Tuning a minibinder against a bacterial DUF4365 protein

A tryptophan on a strand is the landmark of this site on the target, a bacterial DUF4365 domain-containing protein. The binder has 64 residues and meets the site with two helices and the loop between them.

Target sequence: MSDQLIEESGMTFGPYPSDLCFYIEKSETYRHIRKKIKIAEFLLLRKKPEKTAIWVIEAKSSSPKEENRQNFDDFIAEIREKFVNAFSLGWSCCLGRHLIAEGELPEDFKDLDLARSDVRFILVINGHRDSWLPPLQDALNIAMNSTVRTWAFAPASVAVINDKMARQHGLICPE

Starting binder: MSLKEQVYETSKIVAYWRAKNNKLVVKNMYNDKEAELMAEVQAELDFYKAKLARLKAAYAKEQQ

Modelled complex:
């Protein structure tokens, strides 16, 4: 019964049961392949009676304003890349395609019914004002649309939240 | 109403639907109970974004 804490972008995520959390960005599996591959921070299993969801979490300390068009577009593209790569690597680990992952993939990930699992992509921005989130949400929805549609993920599968909302949803340590 | 005024009013409507969309996504992070409502909100957002783009293009052409 060990707990996982993850320090990223000035936030302390967790504690999570270690069987439910895969710190993929720090994994040996990622280190082995990572040449020019950007990846999100960690994967978290959120269990519900009828379904388990795989939450792909990216953490940032800031984002560009929408008015700074090129930097904003570059930021959204980077987040998309990190989400897709983390999802792809995590899914392939669950399928047994990475022998290195056998020693570090948490037990509950090994037990997943992948066909019945939901996937969610969550961007958490430390200290971001509530009113600054909707433009990011809209842009990231567009950027992720092809992945969401081709994988038949739910409409609410991509979310942009701040640290306050993350704490309310139990992602970040209580103050 | 001028094109400039139409751009401004439509941009406010886009901001409204963006905010509503974000609130629904956050509310539904753990489930998809409101998937139909979310699809309706996304459709409204898409509609007004397209309208805004056409109005901005028309206004830019008027300024040439």
């Amino acid at each position: 019964m060990s707990d996982q804490l993850i320090e990223e972008s000035g936030m302390t995520f967790g504690p999570y049961p270690s069987d439910l959390c895969f710190y993929i960005e720090k994994s040996e599996t990622y280190r082995h392949i990572r040449k020019k591959i950007k990846i999100a921070e960690f994967l978290l299993l959120r269990k519900k009676p009828e379904k388990t969801a795989i939450w792909v979490i990216e953490a940032k300390s800031s984002s560009p304003k929408e008015e700074n068009r090129q930097n904003f577009d570059d930021f959204i593209a980077e987040i998309r890349e990190k989400f897709v790569n983390a999802f792809s690597l995590g899914w392939s680990c669950c399928l047994g395609r990475h022998l290195i992952a056998e020693g570090e993939l948490p037990e509950d990930f090994k037990d997943l019914d992948l066909a019945r699992s939901d996937v969610r992509f969550i961007l958490v921005i430390n200290g971001h004002r509530d009113s600054w989130l909707p433009p990011l949400q809209d842009a990231l929805n567009i950027a992720m649309n092809s992945t969401v549609r081709t994988w038949a993920f739910a409409p609410a599968s991509v979310a942009v939240i701040n640290d306050k909302m993350a704490r309310q949803h139990g992602l970040i340590c209580p103050e | 109403m001028s094109l400039k005024e139409q751009v401004y009013e439509t941009s406010k409507i886009v901001a409204y639907w963006r905010a509503k969309n974000n609130k629904l996504v956050v509310k539904n992070m753990y489930n998809d109970k409101e998937a139909e409502l979310m699809a309706e909100v996304q459709a409204e957002l898409d509609f007004y974004k397209a309208k805004l783009a056409r109005l901005k293009a028309a206004y830019a052409k008027e300024q040439q």

Every structure here is predicted, and each verdict on binding comes from scoring those models, not from measurement. Each mutant is built on the working design, the best so far, and compared with it.

What do N28R and M38W do together? The binder's Asn28, in helix 1, grazes target Arg120 and Ala156, and its Met38, in helix 2, rests on Ala156.

Result: A large predicted loss, with no reliable bound arrangement. The bulkier side chains may crowd the surface around Ala156, but neither can be blamed alone.

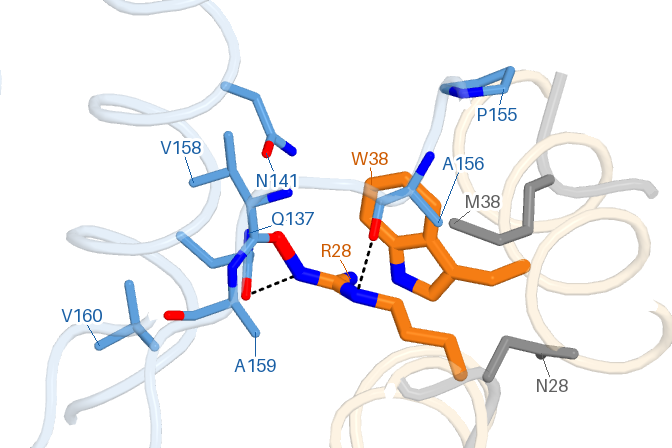
N28R and M38W, with old side chains in gray, new ones in orange, and target residues including Pro155 and Ala156 in blue. Dashes in these pictures mark polar contacts in a single prediction; the discussion ignores those that don't recur across predictions.

How does K49I fare? In helix 2, the binder's Lys49 lies against target Asp138 and forms a salt bridge with it.

Result: It scores far below the working design and cannot be placed with confidence. Isoleucine probably leaves the carboxylate without a polar partner on this helix.

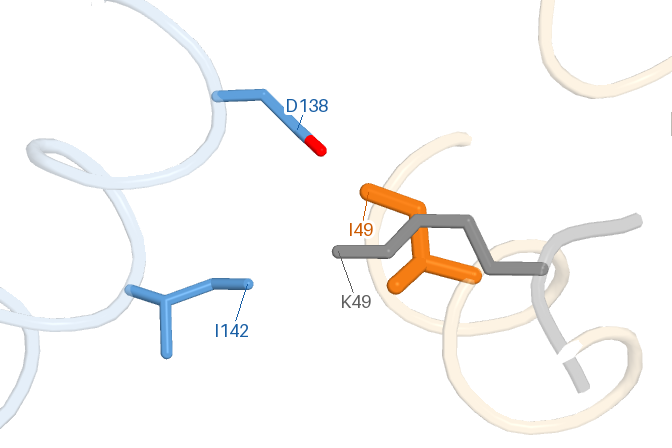
K49I beside target Asp138 and Ile142.

What follows from A35L? The binder's Ala35, in helix 2, touches target Pro155.

Result: A predicted gain, and the mutant becomes the working design. Leucine meets the same proline, perhaps covering more of its nonpolar ring.

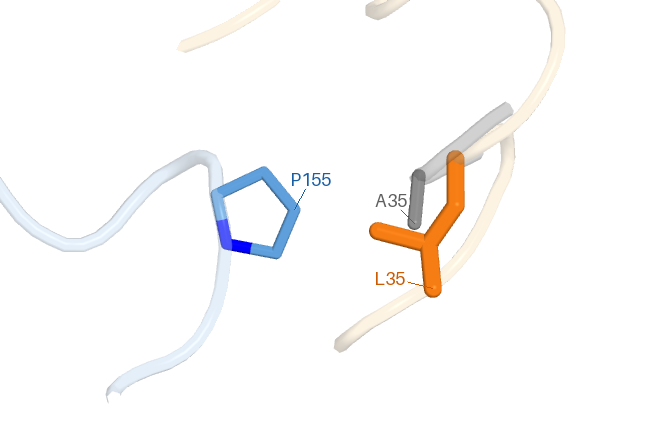
A35L with target Pro155.

What is the effect of N22V? The binder's Asn22, in helix 1, sits against target Pro134 and Gln137 and hydrogen bonds to the backbone of Val160.

Result: The substitution is expected to hurt. Valine keeps the packing, but the hydrogen bond goes, a likely cause. Binder Val26 also loses touch with target Ile161.

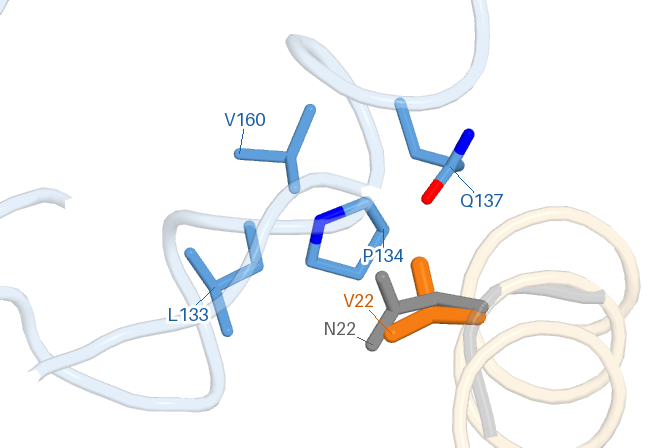
N22V among target Leu133, Pro134, Gln137 and Val160.

What about R18N with V25T, both in helix 1? The binder's Arg18 forms salt bridges with target Glu66 and Asp138 and lies along Pro134 and Pro135. Its Val25 touches target Ala159.

Result: The pair comes out behind in the prediction. Asn18 touches Pro134 and Asp138 but makes neither salt bridge. Thr25 contacts target Ala156 and Ala159, and both it and binder Asn22 hydrogen bond to target Gln137. The new bonds may not repay the lost charge pairing.

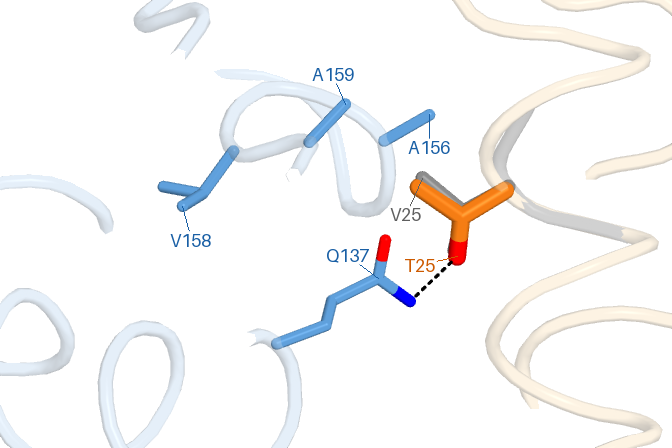
V25T near target Gln137, Ala156 and Ala159.

How does V25M compare? It replaces the binder's short, branched Val25, which sits on target Ala159.

Result: Binding is predicted to diminish sharply, and no dependable pose emerges. The space may be too tight for a long side chain.

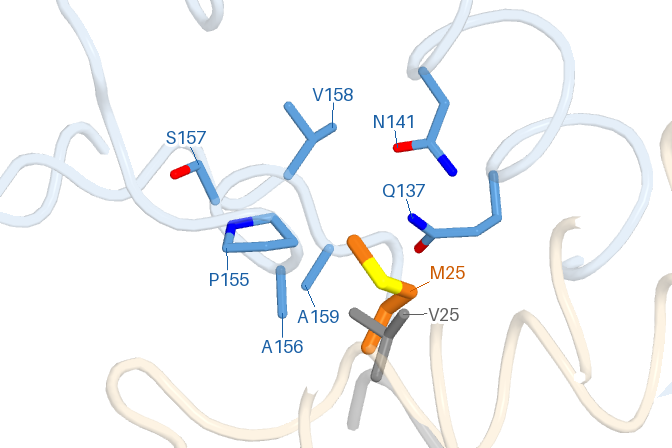
V25M laid onto the earlier design's pose, near target Gln137, Ala156 and Ala159.

What does R18N do alone? Again it removes the binder arginine that pairs with target Glu66 and Asp138.

Result: It scores below the working design. Asn18 still touches target Pro134 and Asp138, and binder Asn22 gains its bond to target Gln137, but both salt bridges vanish. This substitution is enough for a predicted loss, probably because asparagine lacks arginine's charge and reach.

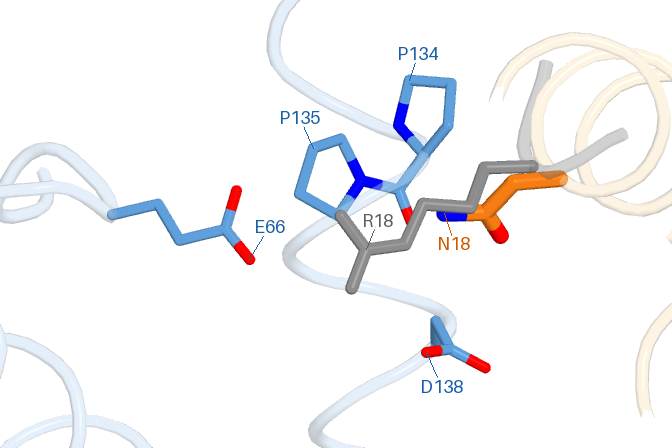
R18N with target Glu66, Pro134, Pro135 and Asp138.

What happens with N22H? The binder's Asn22 contacts target Pro134 and Gln137 and bonds to the Val160 backbone.

Result: Histidine is predicted to boost binding and is carried forward. It keeps those contacts and adds target Leu133 and Met165. Unlike valine, its ring seems to offer wider packing while preserving the hydrogen bond.

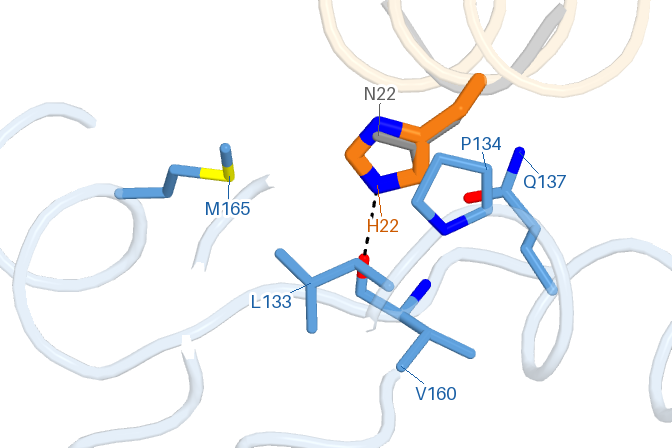
N22H among target Leu133, Pro134, Gln137, Val160 and Met165.

How do A19L and M29L perform? The binder's Ala19, in helix 1, only brushes target Pro134. Its loop residue Met29 nestles among target Trp55, Ile122, Ala159, Ile161 and His169, with a backbone hydrogen bond to Arg120.

Result: The prediction is about level, so the working design stays. Leu19 remains peripheral, while Leu29 keeps only Trp55, His169 and the backbone bond. Binder Val25 and Met38 lose contact with target Ala159 and Ala156, respectively, though a new backbone hydrogen bond from binder Val26 to His169 may compensate.

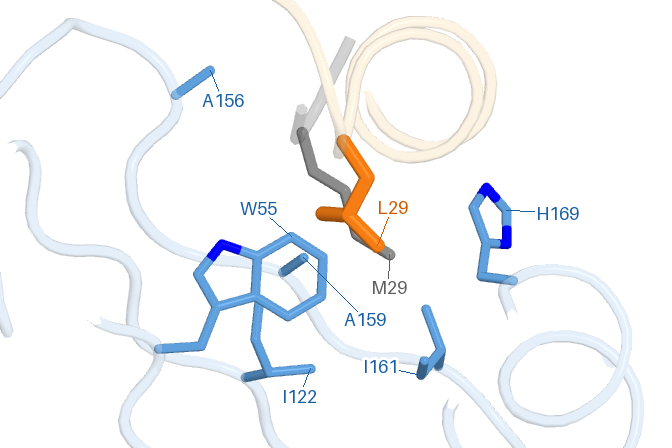
M29L with target Trp55, Ile122, Ala159, Ile161 and His169.

What comes of R18Y with H22M? The binder's Arg18 pairs with target Glu66 and Asp138, while its His22 bonds to the target's Val160 backbone amid Leu133, Pro134, Gln137 and Met165.

Result: The mutant comes out far behind in the prediction, without a trustworthy pose. Tyrosine lacks the charge and methionine is a poor hydrogen bonder, so either or both could be responsible.

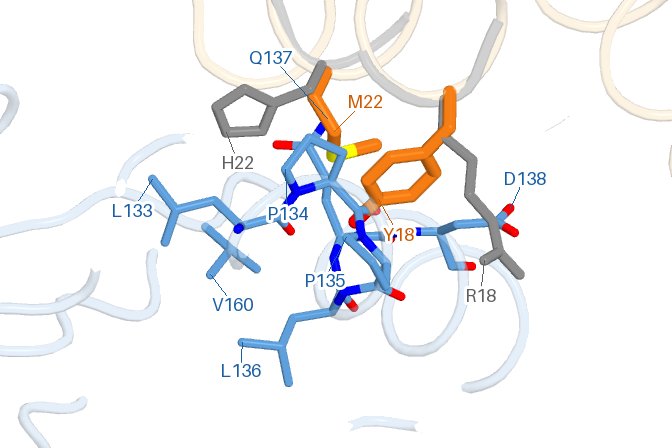
H22M and R18Y laid onto the earlier design's pose, near target Pro134, Gln137, Asp138 and Val160.

What do Y30D and L35A bring? The binder's loop residue Tyr30 lies against target Arg46, Trp55 and His169, with hydrogen bonds to Arg46, Lys48 and the His169 backbone. Its Leu35 covers target Pro155.

Result: The pair scores above the working design and both are kept. Asp30 forms a salt bridge with Arg46 and still touches Trp55, while Ala35 hardly reaches Pro155. Binder Met38 now meets that proline, and binder Val26 gains a backbone bond to His169. The charge pair is a plausible cause, since Leu35 was favored earlier, but Y30D is not tested alone.

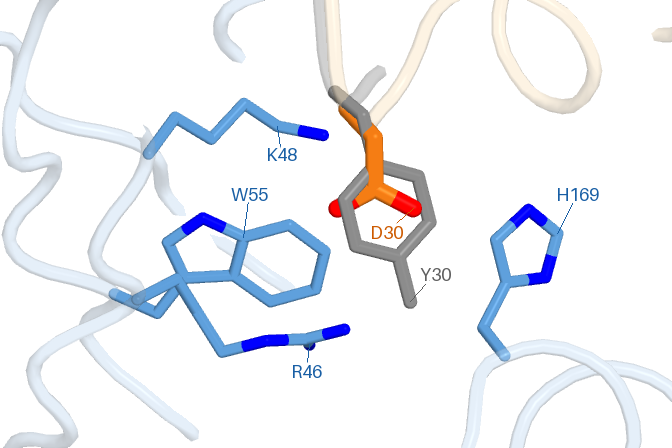
Y30D beside target Arg46, Lys48, Trp55 and His169.

Where does N31E land? The binder's loop residue Asn31 makes only glancing contact with target Arg120.

Result: Predicted binding is essentially unchanged, and the substitution is not kept. Glutamate merely skims target Lys48 and Arg120, apparently too loosely for a salt bridge.

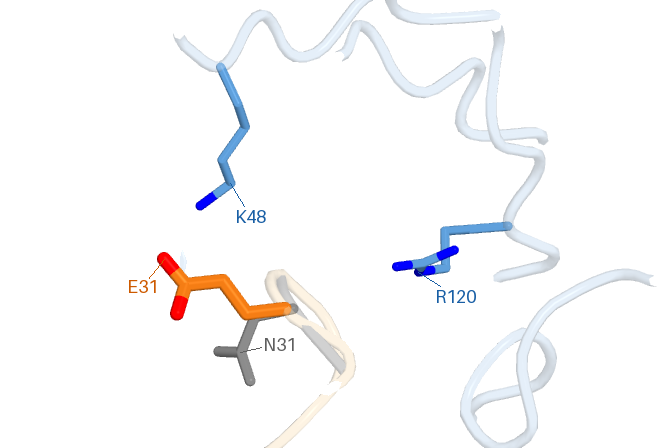
N31E near target Lys48 and Arg120.

How does K49N turn out? It replaces the binder lysine that forms a salt bridge with target Asp138.

Result: It scores about even, so lysine stays. Asn49 hydrogen bonds to Asp138, binder Leu45 now touches that aspartate, and binder Gln42 bonds to target Asn141. Set beside isoleucine, this suggests that polarity matters more here than charge.

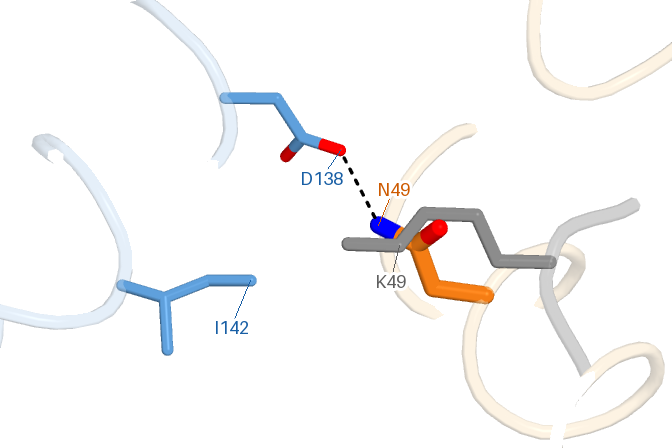
K49N with target Asp138 and Ile142.

What is the effect of H22N with A39R? The binder's His22 touches target Leu133, Pro134, Gln137 and Met165 and bonds to Val160. Its Ala39, in helix 2, has no lasting target contact.

Result: A predicted loss. Asn22 keeps the Val160 bond and adds one to Gln137, but gives up Leu133 and Met165. Binder Arg39 and Ala35 meet target Pro155, and binder Val26 reaches Met165. Losing the histidine ring fits the earlier comparison at position 22, although Arg39 may contribute.

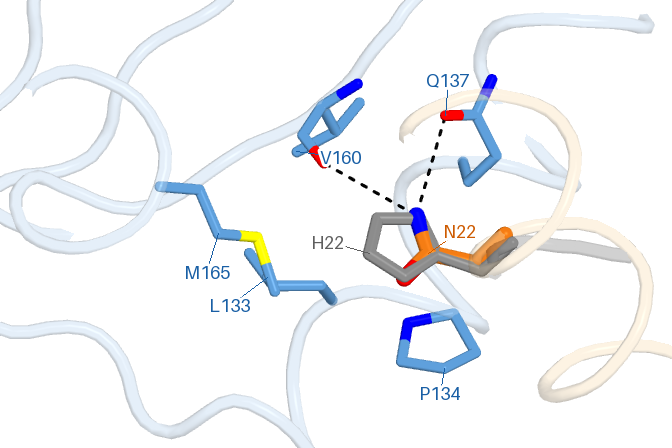
H22N among target Leu133, Pro134, Gln137, Val160 and Met165.

What does N28L do? The binder's Asn28 is only faintly in touch with target Arg120 and Ala156.

Result: It is expected to hurt greatly. Leucine settles against Ala156, and the contacts do not explain the drop.

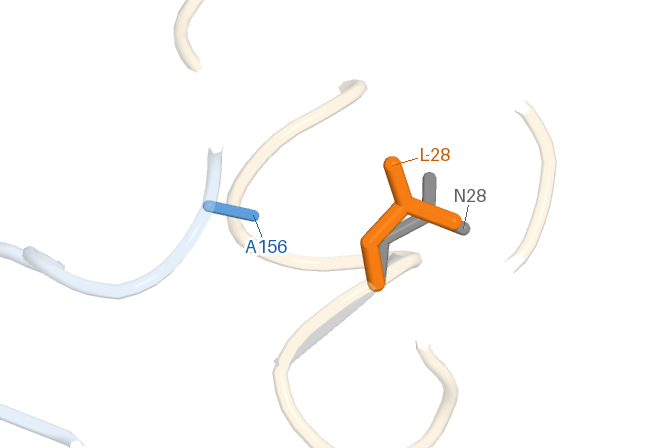
N28L beside target Ala156.

How does M29I fare? The binder's Met29 touches target Trp55, Ile122, Ala159, Ile161 and His169, and its backbone bonds to Arg120.

Result: A near tie in the prediction, and methionine stays. Isoleucine keeps the same packing partners without the backbone bond. Binder Val26 gains target Met165, while binder Met38 loses target Pro155. This patch seems to accept several nonpolar shapes.

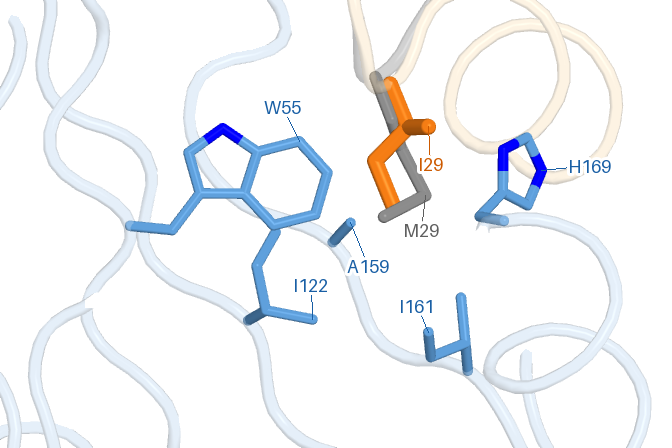
M29I with target Trp55, Ile122, Ala159, Ile161 and His169.

The best design overall is the mutant made with Y30D and L35A. Since position 35 is back to alanine, it differs from the start only by N22H and Y30D. It scores far above the start, with a confidently predicted interface.

Final binder: MSLKEQVYETSKIVAYWRAKNHKLVVKNMDNDKEAELMAEVQAELDFYKAKLARLKAAYAKEQQ

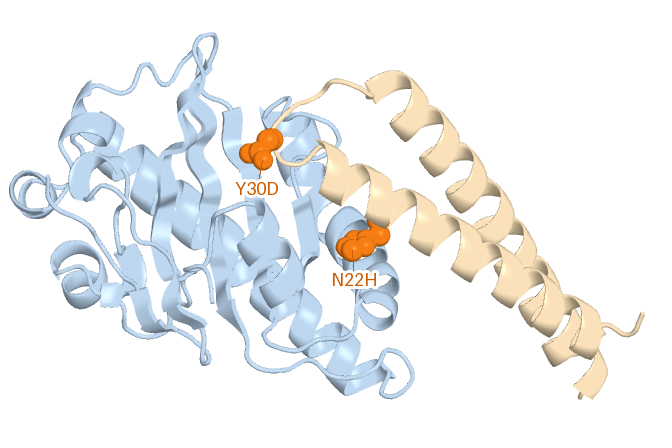
The final complex, with the target in pale blue, the binder in pale orange, and the side chains changed by N22H and Y30D as orange spheres.

On the binder's helix 1, the predictions favor a long positive side chain at 18 for target Glu66 and Asp138, histidine at 22 to pack while bonding to the target's Val160 backbone, and compact valine at 25. In the loop, they favor a nonpolar residue at 29 for the patch around target Trp55, and probably aspartate at 30 for target Arg46. Binder Asp32, never varied, also pairs with target Arg120, though it lies near the like charge of target Asp118. On helix 2, Met38 rests on target Pro155 and Ala156, and position 49 does best with a polar partner for Asp138, either lysine or asparagine.

The predictions argue against asparagine at binder position 18, valine at 22, methionine at 25 and isoleucine at 49. They also favor leaving Asn28 alone, however slight its contacts look.